# Nanobody design against an ArnR1-like winged helix protein

The target is an ArnR1-like winged helix-turn-helix domain-containing protein from an unclassified Candidatus Bathyarchaeota archaeon; the sequence may cover only one domain.

Target sequence: MREDIPISERVLQTLHNLCATAPDLARRSEELARFLQLDMAEVERILEEYGCEGYVECYTNAEGGKRFYLTGKGIIKVCALFT

Starting nanobody: QVQLVESGGGLVQAGGSLRLSCAASGSTSGIDVLGWYRQAPGKERELVAAIIVANGELYYADSVKGRFTISRDNAKNTVYLQMNSLKPEDTAVYYCAAMDLALLRAYWGQGTQVTVSS

Backbone model:
């Protein structure tokens, strides 16, 4: 994982690398926080903000658990880092 | 791994059209996004249009929506950028890019100059 990438974009890249790209592959925020070794509250804040912008989508299963997956718009957000 | 060669650039009057081509050779394994970037003098390179390989979803920068069309010919391993209604502000070097998001790595072509005169 590259340290020169902003934390927010590392969350998006991690969703991509975990194949979290569809509702049935969505990942929980605590799983992402453990993988990234980041504070769960910060990861949840980033995911909520990105959800508002359409970079991720939230999927709620029948038990009410929230999971997140990367959208196409989110993939393009990562691509914007290439300058 | 992957090599990209652009063609189709040139000089055109405002309002005109050009079609850029990008021939890909070598391994495309692990490429998640194919796209076109451009770099005008004194500016950073910017993403203009892209195709997400997995599902074919398209992206366009706001400055080119409705005027530019990206497409792909999988049989020829070629990506195109059709540029219509060209404006002087579209003048730039255009680069084809293949992007591997797992490695955060982009593979670039050599660039092709597009110059739009008023």

The site spans two helical stretches of the target, around Q13–N17 and G72–C79, with nearby loop residues including R2, I5, F82 and T83. Numbering is sequential along each chain, not by an antibody scheme.

All structures and effects of substitutions described here are computed, not measured. Each step changes the nanobody and is compared with the template, the best design so far.

## Step 1

What follows from D32L in CDR1 together with A102T in CDR3?

Predicted affinity decreases sharply, and the variant cannot be placed reliably on the target. In the template, D32 hydrogen-bonds to target H16, and the backbone of A102 to target Q13. Leucine's side chain cannot form hydrogen bonds, but this pair alone does not show which substitution is responsible.

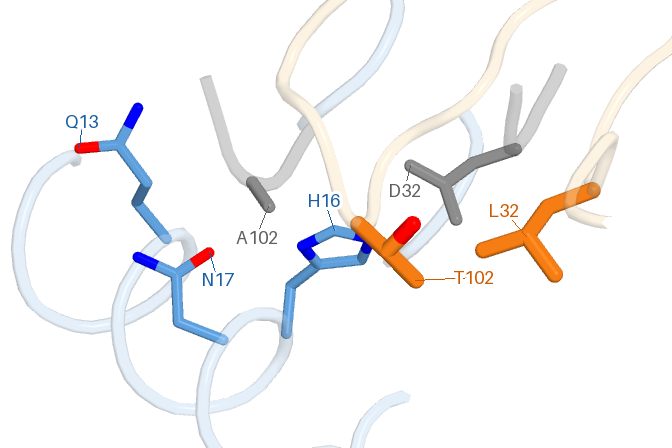
D32L and A102T near target Q13, H16 and N17, with old side chains gray, new ones orange and target residues blue. Only one of the repeated predictions is pictured each time, with dashes for its possible hydrogen bonds; the text follows the consensus of the predictions, so the two can differ.

## Step 2

How does L104N, in CDR3, affect the design?

It brings a large predicted loss. L104 lies against target R2, I5 and Q13, and its backbone hydrogen-bonds to R2. Asparagine yields no dependable binding arrangement, perhaps because its polar amide is a poor replacement for leucine's hydrocarbon surface.

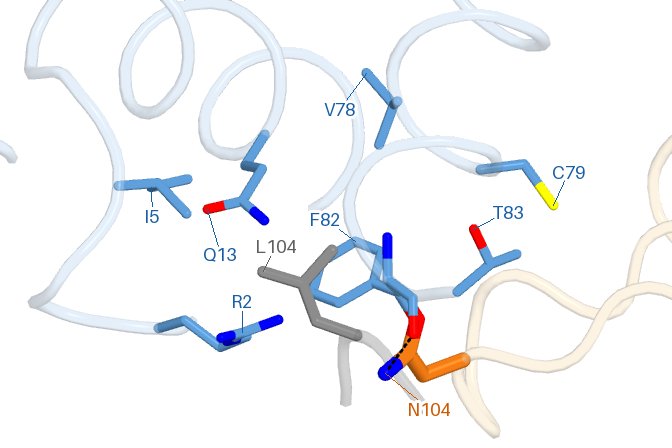
L104N with target R2, I5, Q13 and F82.

## Step 3

What happens when CDR3 takes both L104R and R105V?

Predicted binding is much weaker, with no trustworthy model of the complex. R105 only grazes target F82, whereas L104 has substantial contacts. Arginine at 104 would bring positive charge near target R2, a plausible penalty, though the two effects are not separated.

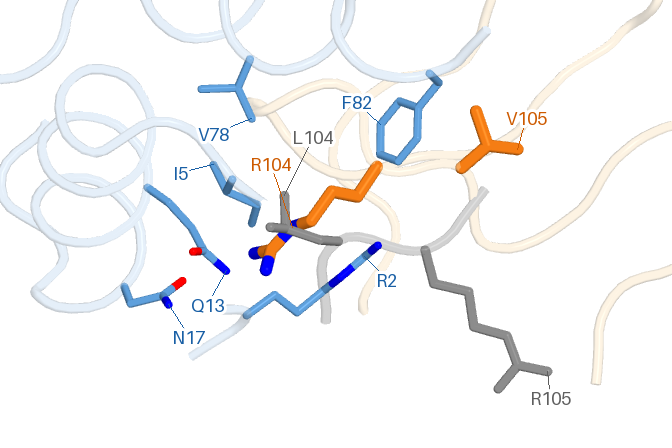
L104R and R105V laid onto the template's pose, near target R2, I5, Q13 and F82.

## Step 4

How do A102S and L104I fare together?

The pair is predicted to be strongly deleterious, leaving the docking uncertain. Both original residues contact target Q13. Serine adds a hydroxyl, while isoleucine moves leucine's branch closer to the backbone; either could disturb how CDR3 sits.

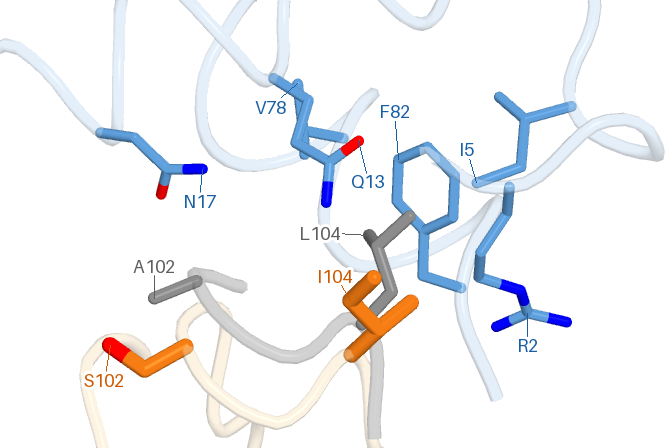
A102S and L104I near target R2, I5, Q13 and N17.

## Step 5

What does D32S do in CDR1?

Predicted affinity is lower. Serine keeps the hydrogen bond to target H16; elsewhere, binder L101 gains contact with target V78 and binder L104 loses its backbone bond to R2. Aspartate's charge may matter, but the contacts do not clearly explain the result.

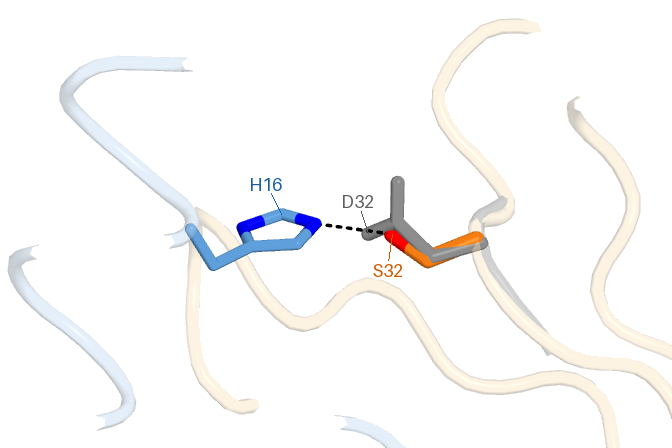
D32S beside target H16.

## Step 6

What is the effect of I52K in CDR2 with L103I in CDR3?

Predicted affinity falls steeply, and no reliable placement emerges. I52 rests on target G72 and I75, while L103 merely brushes R2. A charged lysine seems ill suited to that nonpolar helix surface, although its effect is not isolated.

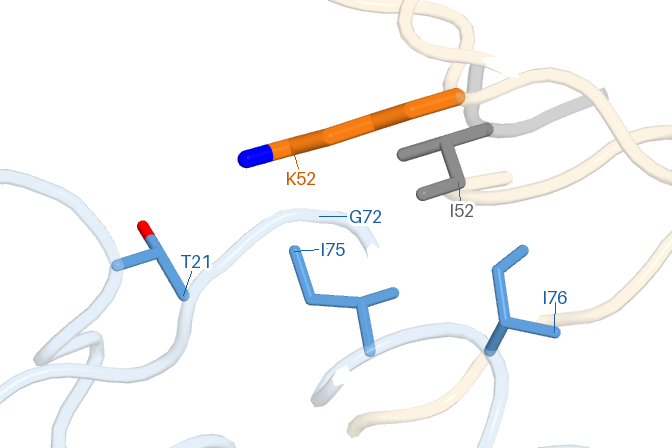
I52K near target G72, I75 and I76.

## Step 7

What does A102T do on its own?

Predicted affinity increases, and this variant becomes the template. T102 keeps the backbone hydrogen bond to target Q13, while binder L104 loses its bond to R2. No new contact explains the gain; threonine's branched side chain may favor a suitable loop shape. The result points to D32L as the likely problem in step 1.

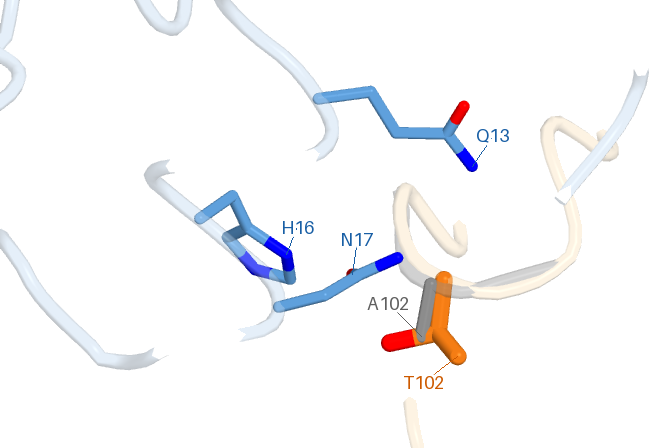
A102T beside target Q13, H16 and N17.

## Step 8

How does the design respond to Y59A in CDR2 plus L101A in CDR3?

There is a large predicted loss, and the complex is no longer modelled with confidence. Y59 covers target I76. L101 meets H16, I75 and F82, and its backbone hydrogen-bonds to Q13. Two alanines would remove much of that packing surface, but their separate costs are unknown.

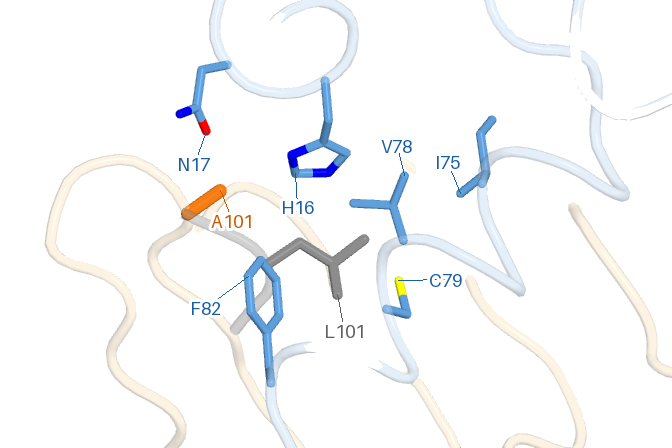
L101A near target H16, I75, V78, C79 and F82.

## Step 9

What comes of L104F?

Predicted binding is far weaker. Phenylalanine still touches target R2 but trades I5 and Q13 for L81 and F82. In the binder's framework, Y37 loses contact with target F82 and R45 with T83. The ring apparently fits elsewhere and unsettles its neighbors, suggesting that position 104 needs the right shape as well as hydrophobicity.

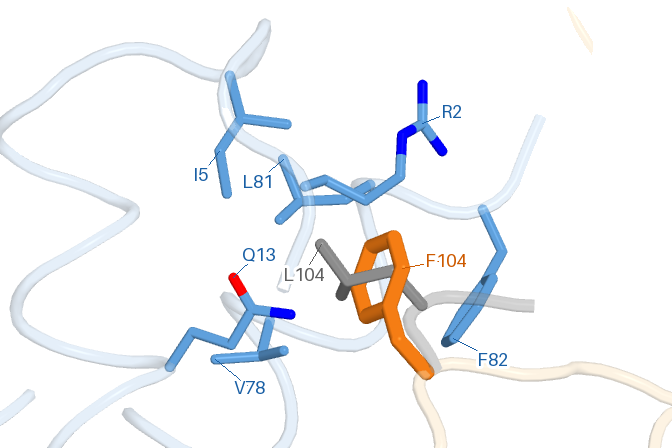
L104F among target R2, I5, Q13, L81 and F82.

## Step 10

How does Y59M compare with the template?

Predicted affinity is much lower, and the nanobody's position becomes uncertain. Methionine is hydrophobic, but its flexible chain may not replace the flat face that tyrosine presents to target I76.

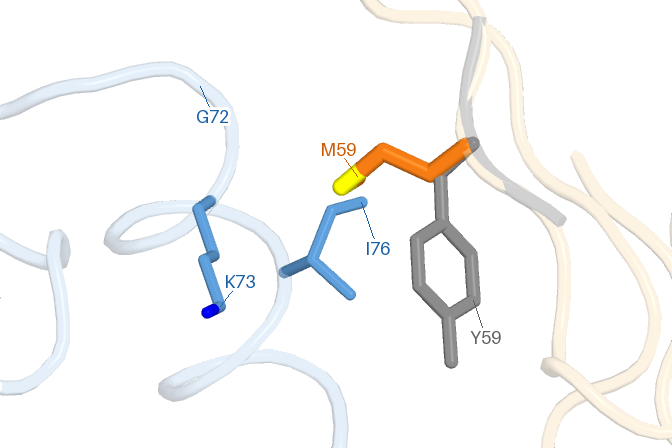
Y59M laid onto the template's pose, near target G72, K73 and I76.

## Step 11

What happens with T102L?

It is predicted to be strongly deleterious, with no dependable docking. T102 holds its backbone against target Q13, in polar surroundings that include H16 and N17. Since alanine and threonine are both accommodated, leucine may simply be too bulky.

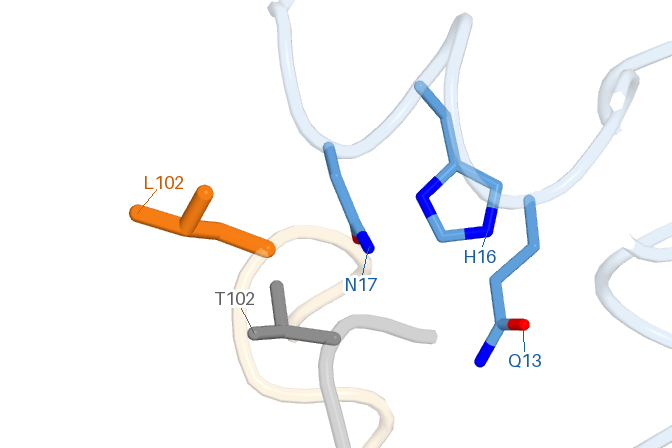
T102L near target Q13, H16 and N17.

## Step 12

What does L101I change?

Predicted affinity is about the same, so the template keeps leucine. Isoleucine preserves the backbone bond to target Q13 and the contacts with H16 and I75, exchanging F82 for V78. Binder T102 also picks up target N17. This patch seems to accept either branched hydrocarbon.

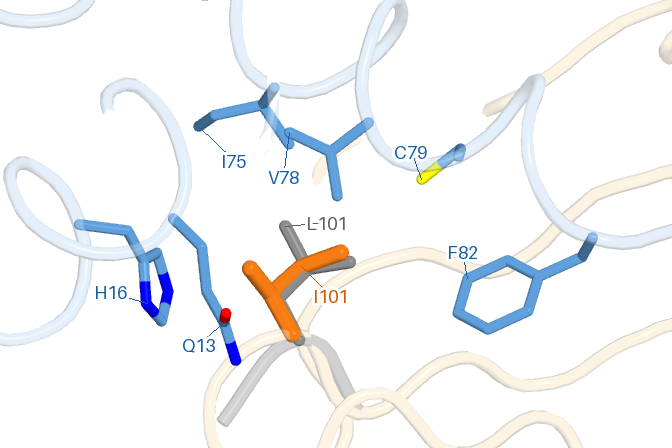
L101I among target Q13, H16, I75, V78 and F82.

## Step 13

How does Y59I fare?

Predicted affinity decreases greatly, and the model cannot settle on a placement. Like methionine, isoleucine lacks tyrosine's ring and hydroxyl. Nonpolar character alone appears insufficient opposite target I76.

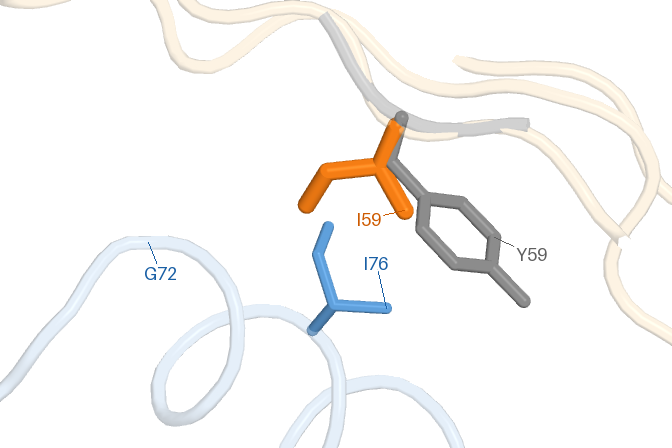
Y59I laid onto the template's pose, near target G72 and I76.

## Step 14

What results from V33Y in CDR1 combined with I52V in CDR2?

A large predicted loss follows, without a credible arrangement of the two proteins. V33 sits against target C79, and I52 against G72 and I75. Tyrosine could crowd the helix and valine could fall short of it; the pair cannot distinguish these possibilities.

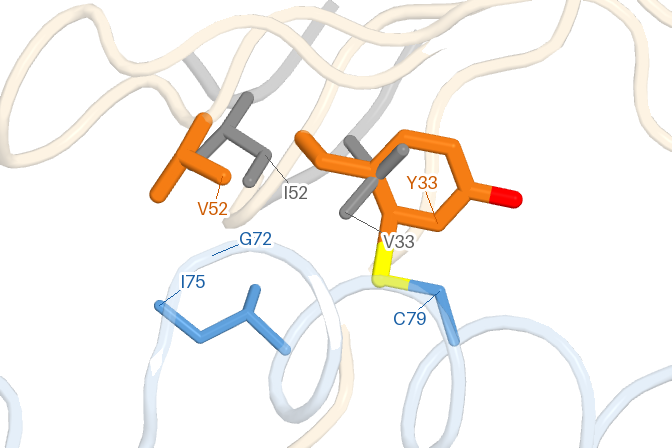
V33Y and I52V near target G72, I75 and C79.

## Step 15

What is the consequence of L103D in CDR3?

It is predicted to be neutral and is not carried forward. Leucine only skims target R2, and aspartate makes no persistent contact. Position 103 probably faces mostly solvent, which would explain its tolerance of a charge.

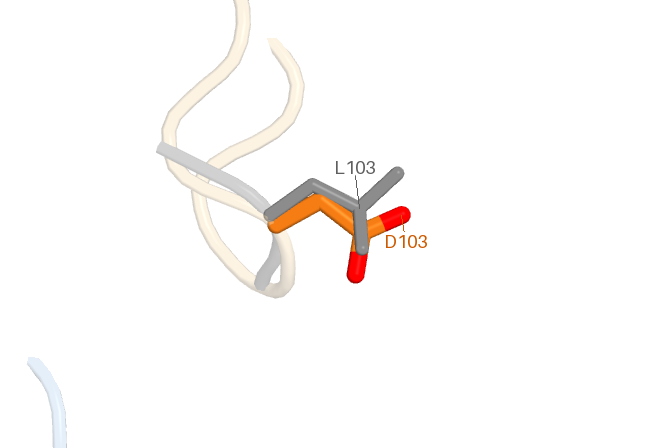
L103D, with no target residue close enough to be drawn.

## Step 16

How does M99T, in CDR3, affect the design?

Predicted binding is essentially unchanged, and the template stays. Threonine retains methionine's contacts with target C79 and F82, although binder L101 loses touch with F82. A shorter, branched side chain seems sufficient here.

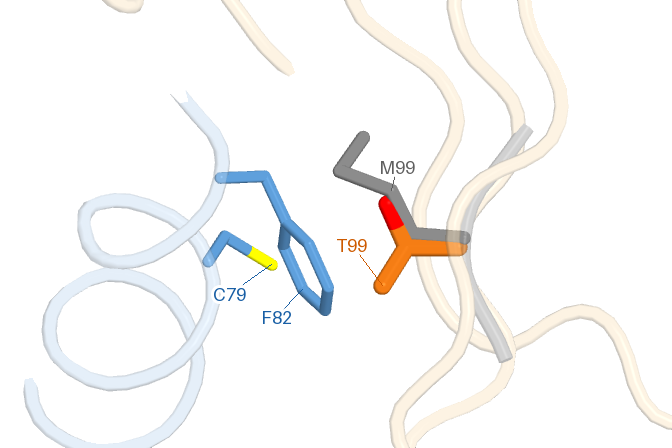
M99T beside target C79 and F82.

## Step 17

What do Y59W and M99G do together?

Predicted affinity drops sharply, and the complex is poorly defined. Tryptophan puts a larger ring opposite target I76, while glycine removes the side chain that meets C79 and F82. Crowding, a cavity or a looser CDR3 could each contribute.

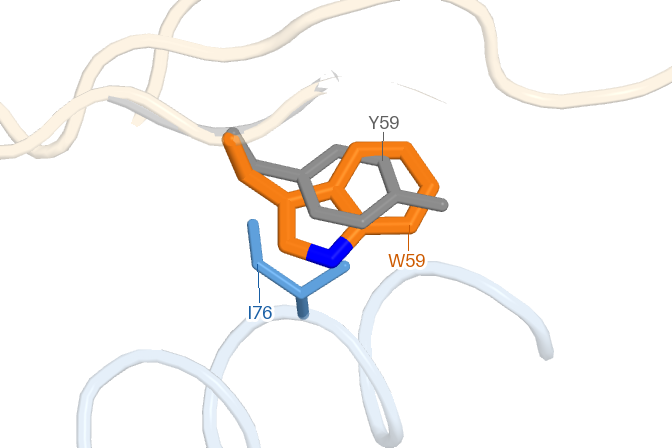
Y59W laid onto the template's pose, near target I76.

## Step 18

What follows from A54R in CDR2 with M99I in CDR3?

The pair gives a predicted gain and becomes the template. A54 has no lasting contact, whereas arginine reaches target T21. I99 keeps the contacts with C79 and F82. Binder T102 takes over from D32 in hydrogen-bonding to target H16, and binder L101 shifts from F82 to V78. Longer reach at 54 and firmer packing at 99 are both plausible, but neither substitution can be credited alone.

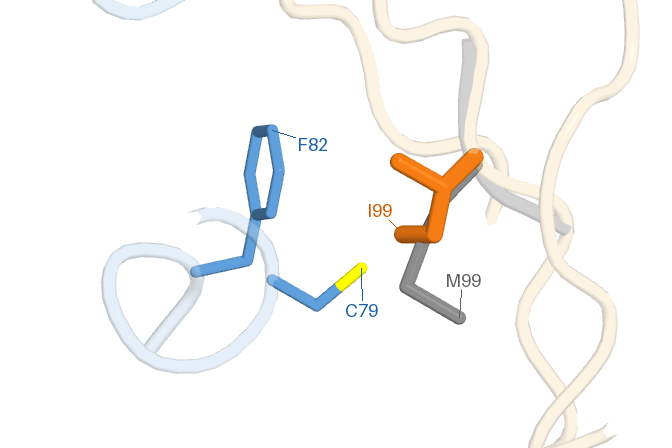
M99I beside target C79 and F82.

## The best design and what the target favors

The best design carries A54R, M99I and A102T. Its predicted binding is much stronger than that of the starting nanobody, and its interface is modelled with moderate confidence.

Final nanobody: QVQLVESGGGLVQAGGSLRLSCAASGSTSGIDVLGWYRQAPGKERELVAAIIVRNGELYYADSVKGRFTISRDNAKNTVYLQMNSLKPEDTAVYYCAAIDLTLLRAYWGQGTQVTVSS

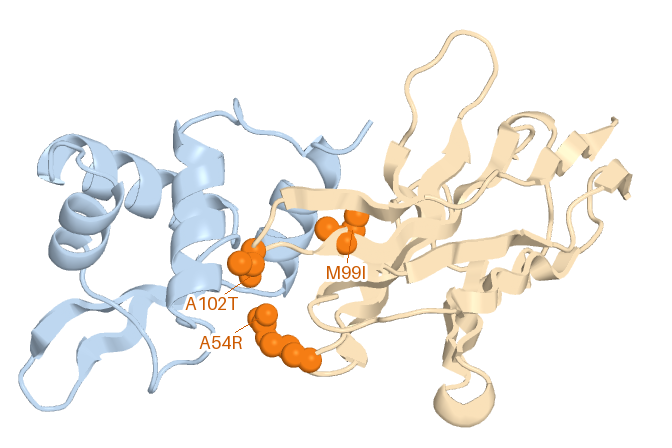
The final complex, with the target pale blue, the binder pale orange and side chains that differ from the start as orange spheres.

The predictions favor close, largely nonpolar coverage of the target's G72–C79 helix and F82. Binder V33 and I99 meet C79, I52 meets G72 and I75, and L47 and Y59 cover I76. Binder Y37, I99, A106 and W108 surround F82, while Y37 and R45 hydrogen-bond to the backbone of target C79 and T83, respectively. The framework contacts are not tested by substitution.

On the other helix, the models favor backbone hydrogen bonds from binder 101 and 102 to target Q13. Leucine or isoleucine suits 101, compact threonine suits 102, and leucine is preferred at 104, against target I5 and Q13. Tyrosine is preferred at 59 and aspartate at 32, even though D32 ends without its bond to H16. Position 103 tolerates a charge and 99 accepts several side chains; R54 is supported only alongside I99.

The predictions argue against asparagine or phenylalanine at 104, methionine or isoleucine at 59, leucine at 102, and serine or probably leucine at 32. Changes at 33 and 52 also warrant caution, though their predicted losses come only from paired substitutions.